# Fitting a minibinder to a bacterial HRDC domain

The surface this binder covers, on a bacterial HRDC domain-containing protein, combines greasy and polar chemistry. A ridge of valine, proline and tyrosine runs beside a helix bearing alanine, lysines and another tyrosine, while serine, arginine and histidine form a polar edge.

The target sequence: MLSGTGSSGHAPKASSRASAPEAVLDAAALALFERLRAHRMQVASREGVPPYVVASDRSLRDLALLRPRNRDQLLLAHGIGPAKADKYGAGLLEVIAAAG

The starting binder, a helical protein of 75 residues: DKWKKFFKKMKEYVDEIEAILGLSPEGIKILKKIYRDLFKEFLPEYIDEDFEEELEKASDAEFKNFLESVKKKAQ

Modelled complex:
């Protein structure tokens, strides 16, 4: 006599990727994100603009995960268009390179 | 250039609204709207989809600090 319930499980498997805008960064990515935020604050203060004009938190989280090495890779990050890449990109890439 | 024109225009509006309303909550709401419109006019290539949300959630104190920076940059 089998006591198993069979294969009738219909619980939906929710994809978590679409519903986790504040996904937990690992320790290295979190450290890089914090360094990027500090850099953004310095640039924003110098330029006289709010921090999100330099790059939003969403953009910086993408950069901490993507870790672009050049301008073309930088453009893959959320909210980083050609204008931001040209004006702010060198500083962002320098922070990323220094983090290893 | 576009940044210089933006800061010059923005400072003109900041000075005007401060003279009329001060930096009251009503003055700040008007200046946020002006800031958004001027940014879209002069610097649209720097706007991403987070811009409106971030501007709306900025506290009055944060926005006032930005306005002081505008005055300095427009010199």
């Amino acid at each position: 006599m089998l006591s198993g319930t069979g294969s009738s499980g219909h619980a939906p498997k929710a994809s978590s990727r679409a519903s986790a805008p504040e996904a937990v960064l690992d320790a290295a990515a979190l450290a890089l994100f914090e360094r990027l935020r500090a850099h953004r604050m310095q640039v924003a203060s110098r330029e006289g603009v709010p921090p999100y004009v330099v790059a939003s938190d969403r953009s910086l989280r993408d950069l901490a995960l993507l870790r672009p090495r050049n301008r073309d890779q930088l453009l893959l990050a959320h909210g980083i268009g050609p204008a931001k890449a040209d004006k702010y990109g060198a500083g962002l890439l320098e922070v990323i390179a220094a983090a290893g | 250039d576009k940044w210089k024109k933006f800061f010059k225009k923005m400072k003109e509006y900041v000075d005007e609204i401060e003279a009329i309303l001060g930096l009251s909550p009503e003055g700040i709401k008007i200046l946020k709207k002006i800031y958004r419109d001027l940014f879209k006019e002069f610097l649209p290539e720097y706007i991403d989809e987070d811009f409106e949300e971030e501007l709306e959630k900025a506290s009055d104190a944060e926005f006032k600090n930005f306005l002081e920076s505008v005055k300095k940059k427009a010199q």

All structures here are predictions, and every change in binding is a computational model's judgment of those structures, with nothing measured. Each mutant is compared with the parent, the best design up to that point.

## Y46->D

Putting aspartate at binder position 46 makes the design less likely to bind, by the model. The parent's tyrosine reaches from a loop to lie against the target's A83, K84, K87 and Y88, whereas the mutant has no reliable placement. Lysines might seem to invite an acid, but their long hydrocarbon stems probably suit a ring better.

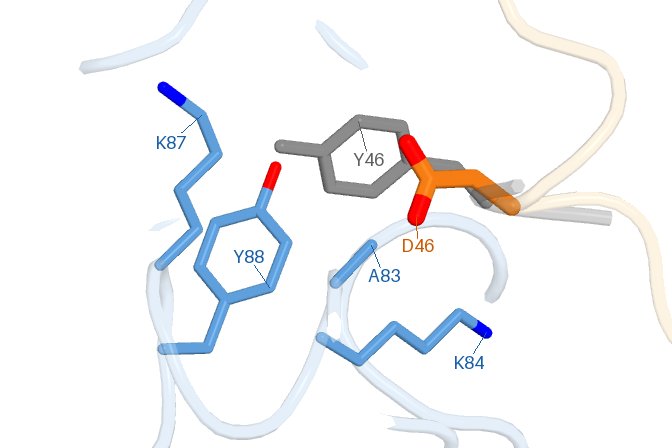
Y46->D overlaid on the parent's pose near A83, K84, K87 and Y88, with the old side chain gray, the new one orange and target residues blue. Only one of the repeated predictions is pictured each time, with dashes for its possible hydrogen bonds; the text counts only contacts that most of the models share.

## F7->Y

With F7->Y, the model finds binding about as likely as before. The binder's phenylalanine rests against target G48, while tyrosine hydrogen-bonds to the backbone of target E47, and binder L55 picks up target Y52. The new bond may only repay the cost of taking water away from the hydroxyl. The parent keeps F7.

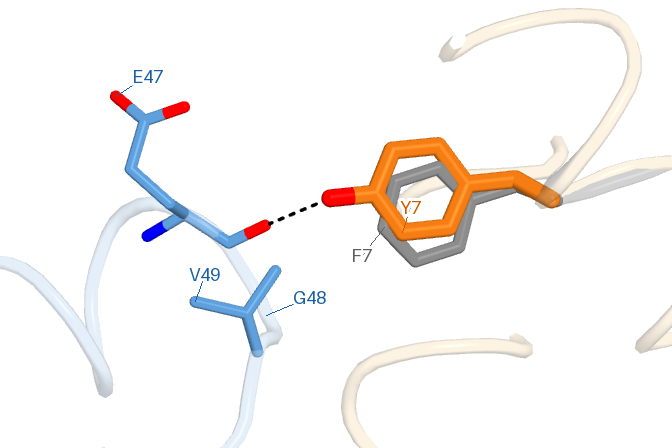
F7->Y beside target E47, G48 and V49.

## E45->M and Y46->W

This double mutant is far less likely to bind, by the model. The parent's E45 touches target A83, next to the patch its Y46 covers, but the mutant cannot be positioned with confidence. Tryptophan may be too bulky despite being aromatic, though the methionine could also be responsible.

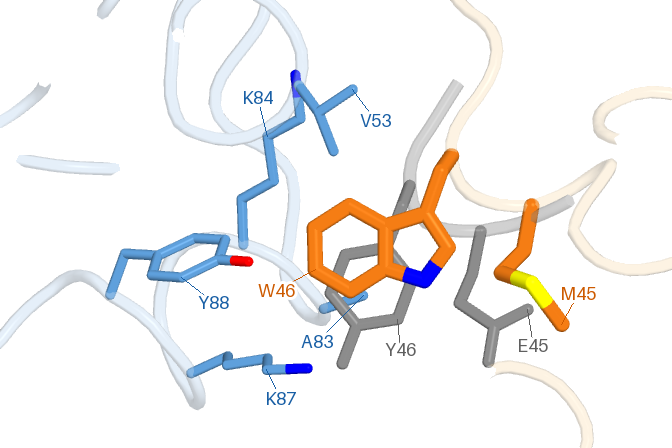
Y46->W and E45->M with target V53, A83, K84, K87 and Y88.

## Y46->T and S69->Q

The model rates Y46->T with S69->Q much less likely to bind, and offers no dependable arrangement for the complex. Threonine is probably too short to span the target's lysine patch, and glutamine may crowd target G48, where the binder's small serine sits. Their effects cannot be separated, and the parent retains both original residues.

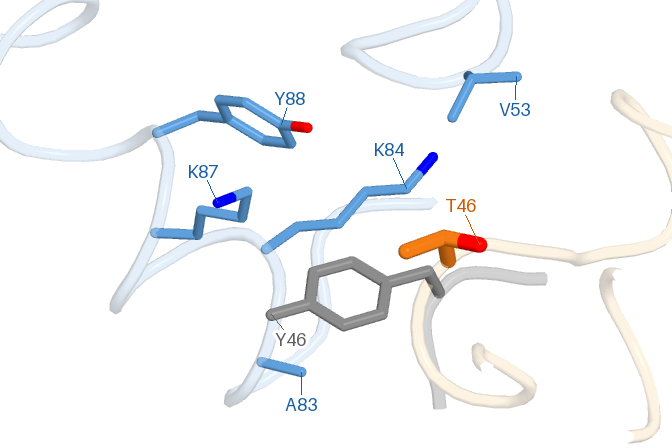
Y46->T among target V53, A83, K84, K87 and Y88.

## Y35->D

Binding becomes far less likely, by the model, when Y35 in the binder's second helix turns into aspartate. The tyrosine leans on target P50, a typical pairing of aromatic ring and proline. The mutant's placement is uncertain, plausibly because a short, charged side chain is a poor cover for this nonpolar ridge.

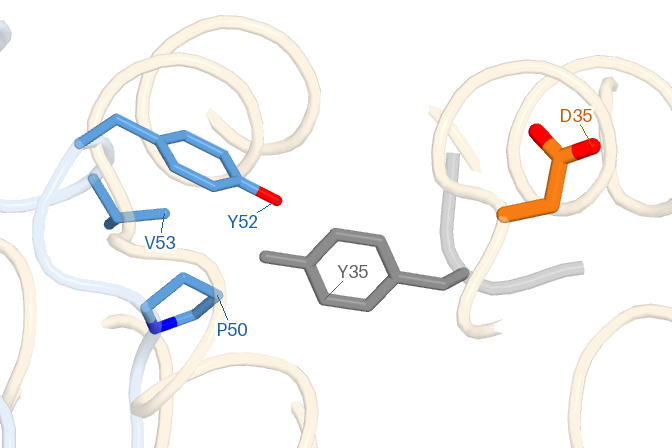
Y35->D overlaid on the parent's pose, near target P50, Y52 and V53.

## W3->F

Replacing W3 with phenylalanine gives a design that the model considers more likely to bind. Both rings extend from the binder's first helix to target V49 and K87. The smaller one may fit between them more comfortably, although the unchanged partners leave the reason open. This mutant becomes the parent.

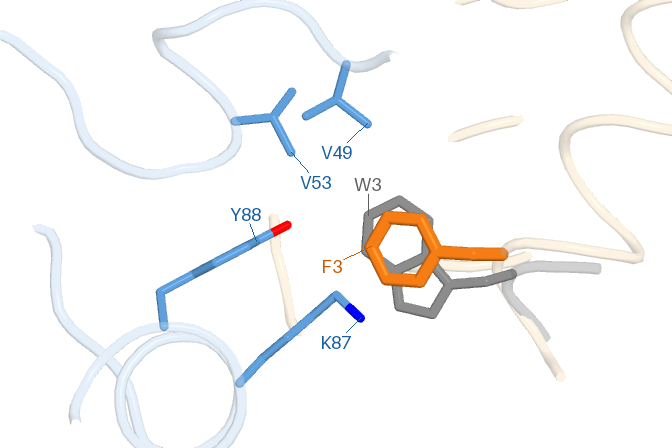
W3->F with target V49, V53, K87 and Y88.

## K2->P and E41->K

Together, K2->P and E41->K raise the modelled likelihood of binding. Neither binder position keeps steady contact with the target before or after, but binder S69 gains a hydrogen bond to the backbone of target G48. Proline often suits the start of a helix, so an indirect effect on shape is conceivable, but the contacts do not single out either replacement. Both are carried forward.

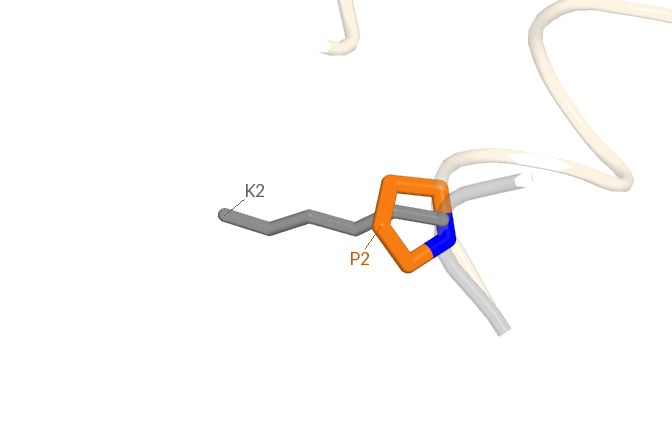
K2->P, with no target residue near enough to draw.

## E49->F

The E49->F mutant is far less likely to bind, according to the model. Old and new side chains both touch target H78, so that contact does not explain the drop. In the starting design, binder E49 also forms a salt bridge with target R58, which suggests that this polar edge prefers an acid to an oily ring.

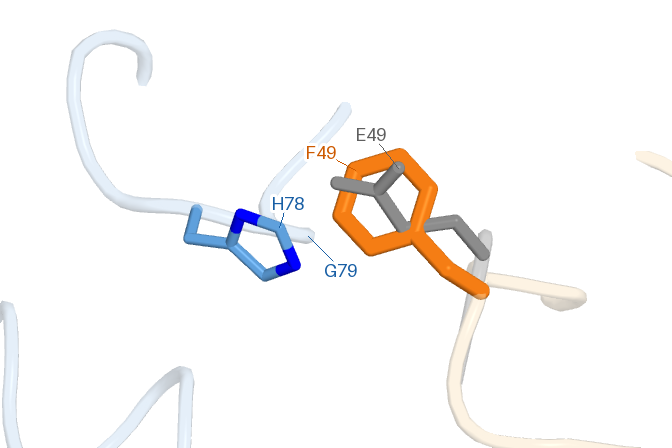
E49->F next to target H78 and G79.

## F7->L and D50->N

Combining F7->L with D50->N leaves the design much less likely to bind, by the model. Leucine touches target G48, in a stretch that this parent's F7 only grazes. Binder D50 hydrogen-bonds to target S56 and H78 and lies against R58, but asparagine keeps only the R58 contact.

The binder also shifts, with its F6 and F39 meeting target P50 while its F3 leaves target K87 for V53. Losing the aspartate's bonds is a plausible cause, though this pair alone cannot establish it.

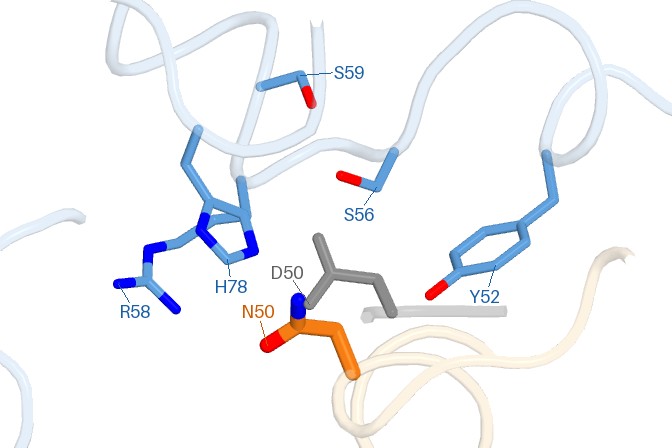
D50->N among target Y52, S56, R58, S59 and H78.

## F3->Q and D50->Y

By the model, F3->Q with D50->Y is far less likely to bind. The replacements remove the binder's ring from target V49 and K87 and its acid from target S56, R58 and H78, and no trustworthy pose emerges. A polar group at a greasy site and a bulky ring at a polar one could each do the damage.

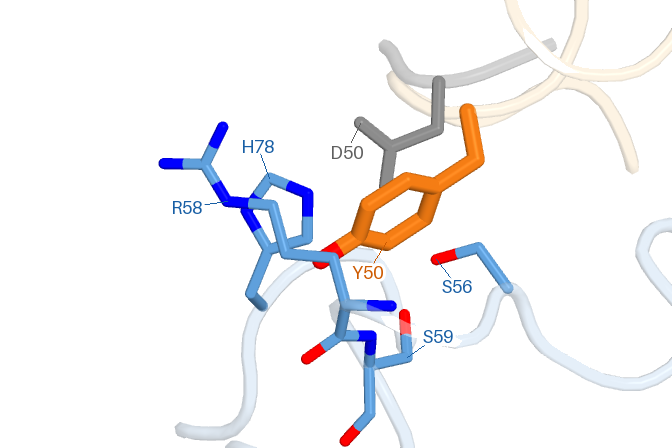
D50->Y overlaid on the parent's pose, near target S56, R58, S59 and H78.

## D50->N

On its own, D50->N makes binding less likely in the model. The hydrogen bonds to target S56 and H78 vanish again, and the binder slides, its F3 leaving target K87 and its F39 leaving target V53. Asparagine is nearly the same shape as aspartate, so the charged carboxylate appears to be what holds this end in place. The steeper fall with F7->L suggests that the leucine carries a cost of its own in that pairing.

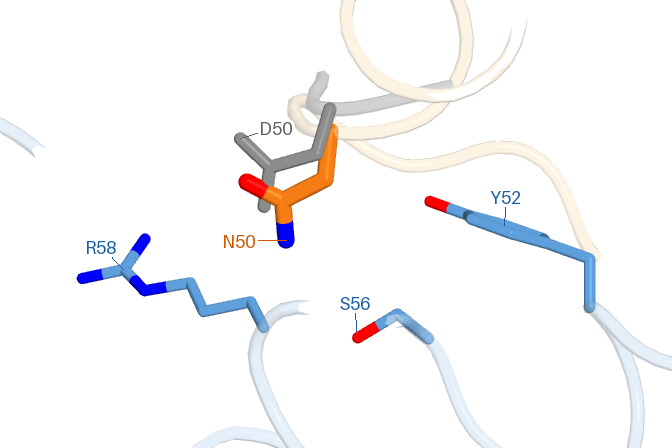
D50->N near target Y52, S56 and R58, with the parent overlaid on the mutant's pose.

## F51->M

Methionine at binder position 51 makes the design far less likely to bind, by the model. The parent's phenylalanine, in the third helix, meets the ring of target Y52, while the mutant's position is unresolved. Methionine is hydrophobic too, but a flexible chain may be a poor stand-in for a flat, rigid ring.

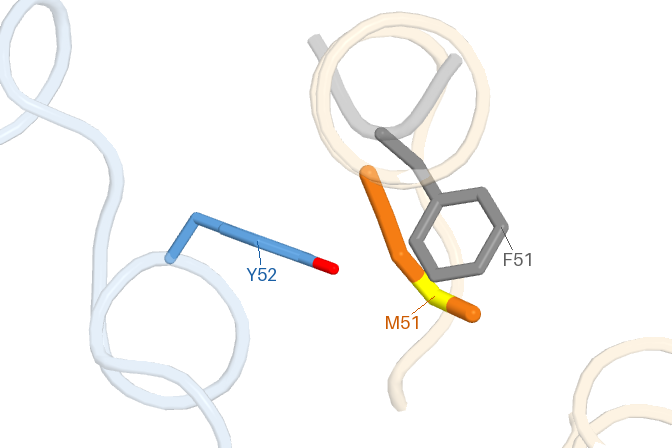
F51->M beside target Y52.

## Y35->F and F66->I

The model judges Y35->F with F66->I much less likely to bind. In this parent, binder Y35 touches and hydrogen-bonds to target Y52, whereas phenylalanine lacks the hydroxyl and sits against target P50. Binder F66 covers target V49 and P50, but isoleucine reaches only P50. The hydrogen bond from binder S69 to target G48 also goes. Poorer coverage of the ridge may be the problem, though neither replacement can be blamed alone.

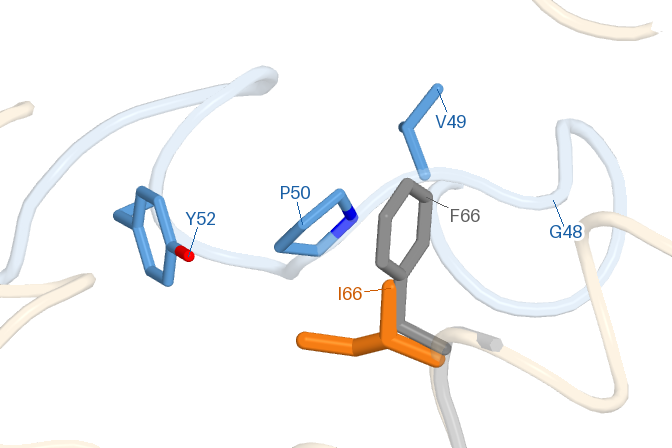
F66->I with target G48, V49, P50 and Y52.

## F66->Y and E68->K

With F66->Y and E68->K, the design is more likely to bind, by the model. The new tyrosine stays on target P50 but gives up V49, and binder position 68 has no lasting target contact in either form. Binder F51 gains target V53, and binder Y35 trades its hydrogen bond to target Y52 for contact with P50. Binder D48 loses its salt bridge to target K84.

A better seating of rings along the ridge may outweigh those losses, but the credit belongs to the pair, and both enter the parent. Since I66 also loses V49, that contact alone is unlikely to decide the result.

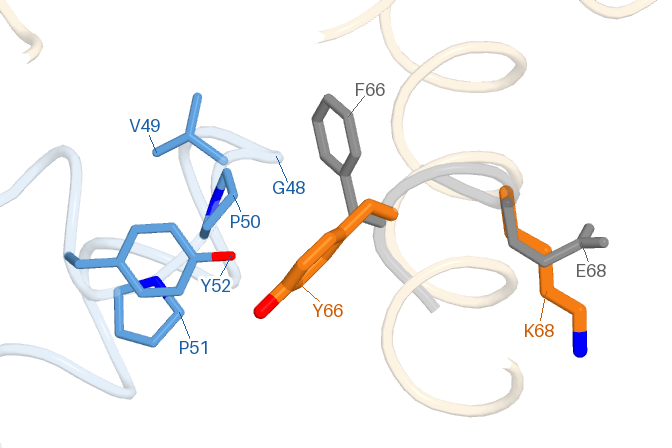
F66->Y and E68->K with target G48, V49, P50, P51 and Y52.

## Y35->L and F39->M

Modelled binding is about as likely with Y35->L and F39->M as without them. Leucine takes over the contact with target P50 and methionine the one with target V53, while binder D48 regains its salt bridge to target K84. Given the aspartate result at position 35, nonpolar character seems to matter more here than a ring. The parent stays unchanged.

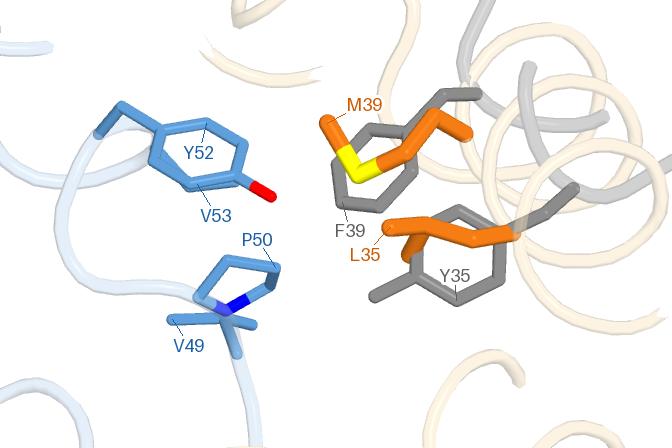
Y35->L and F39->M against target V49, P50, Y52 and V53.

## F3->W and E54->Q

Restoring tryptophan at position 3 alongside E54->Q makes the binder less likely to bind, by the model. The ring still meets target V49 and K87, and glutamine touches target Y52 as glutamate does. Binder E49 and K73 gain hydrogen bonds, but binder D50 loses its bonds to target S56 and H78. The result agrees with the earlier preference for F3, although the glutamine may contribute.

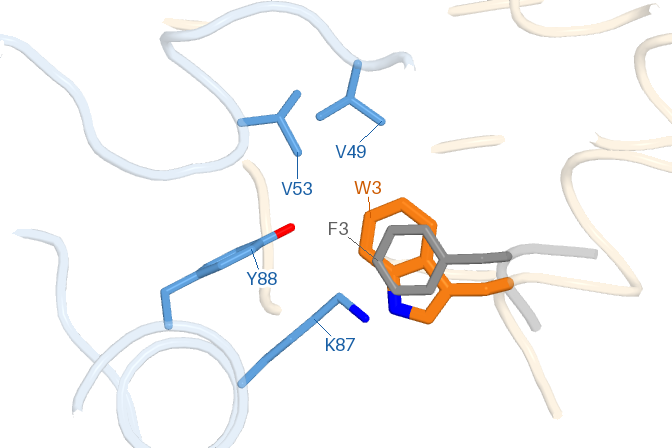
F3->W with target V49, V53, K87 and Y88.

## F51->M in the Y66 and K68 parent

In this parent, F51->M is less likely to bind, by the model, with a milder drop than before. Methionine keeps the phenylalanine's contacts with target Y52 and V53, while binder Y35 loses target P50 and binder F7 gains target V49. Both parents favor the ring, suggesting that shape counts even when the same neighbors are touched.

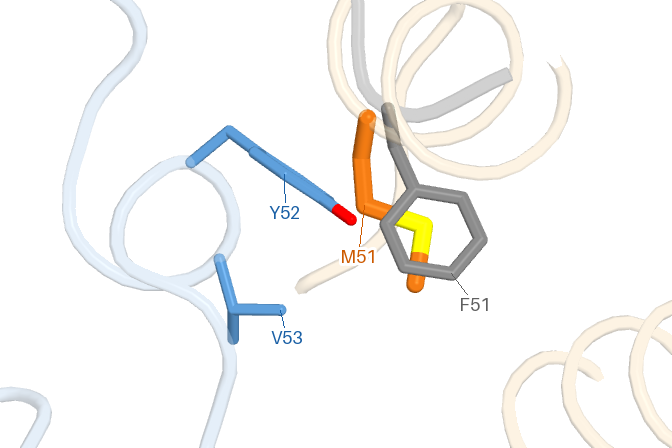
F51->M beside target Y52 and V53.

## What the target wants

The best design carries K2->P, W3->F, E41->K, F66->Y and E68->K. By the model, it is far more likely to bind than the starting design, and its interface is predicted with confidence.

Its sequence: DPFKKFFKKMKEYVDEIEAILGLSPEGIKILKKIYRDLFKKFLPEYIDEDFEEELEKASDAEFKNYLKSVKKKAQ

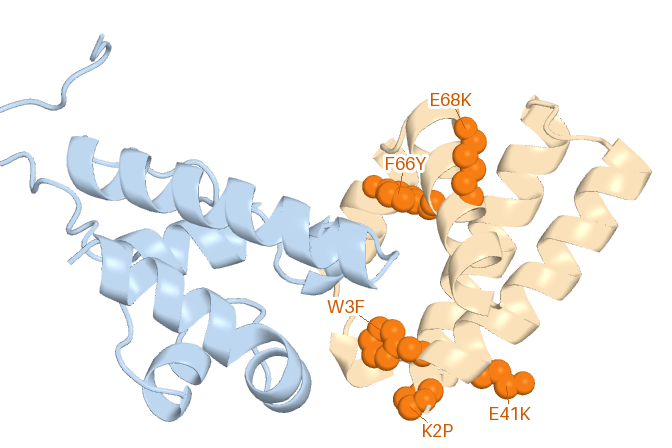
The final complex, with the target pale blue, the binder pale orange and side chains that differ from the start as orange spheres.

The predictions favor nonpolar cover for the target's ridge from V49 to V53. That means phenylalanine over tryptophan at binder position 3, phenylalanine at 51, and a ring at 66, where tyrosine does well alongside K68. Binder positions 35 and 39 accept leucine and methionine as a pair, and position 7 accepts either phenylalanine or tyrosine.

On either side of the ridge, the predictions favor binder Y46 against the target's A83, K84, K87 and Y88, and acids at binder positions 49 and 50 facing the target's polar edge. Both acids form salt bridges with target R58 in the final design, and D50 also hydrogen-bonds to target S56 and H78. The changes to avoid, by the model, are aspartate at 35 or 46, methionine at 51, and the loss of either acid, even to an amide as similar as asparagine at 50.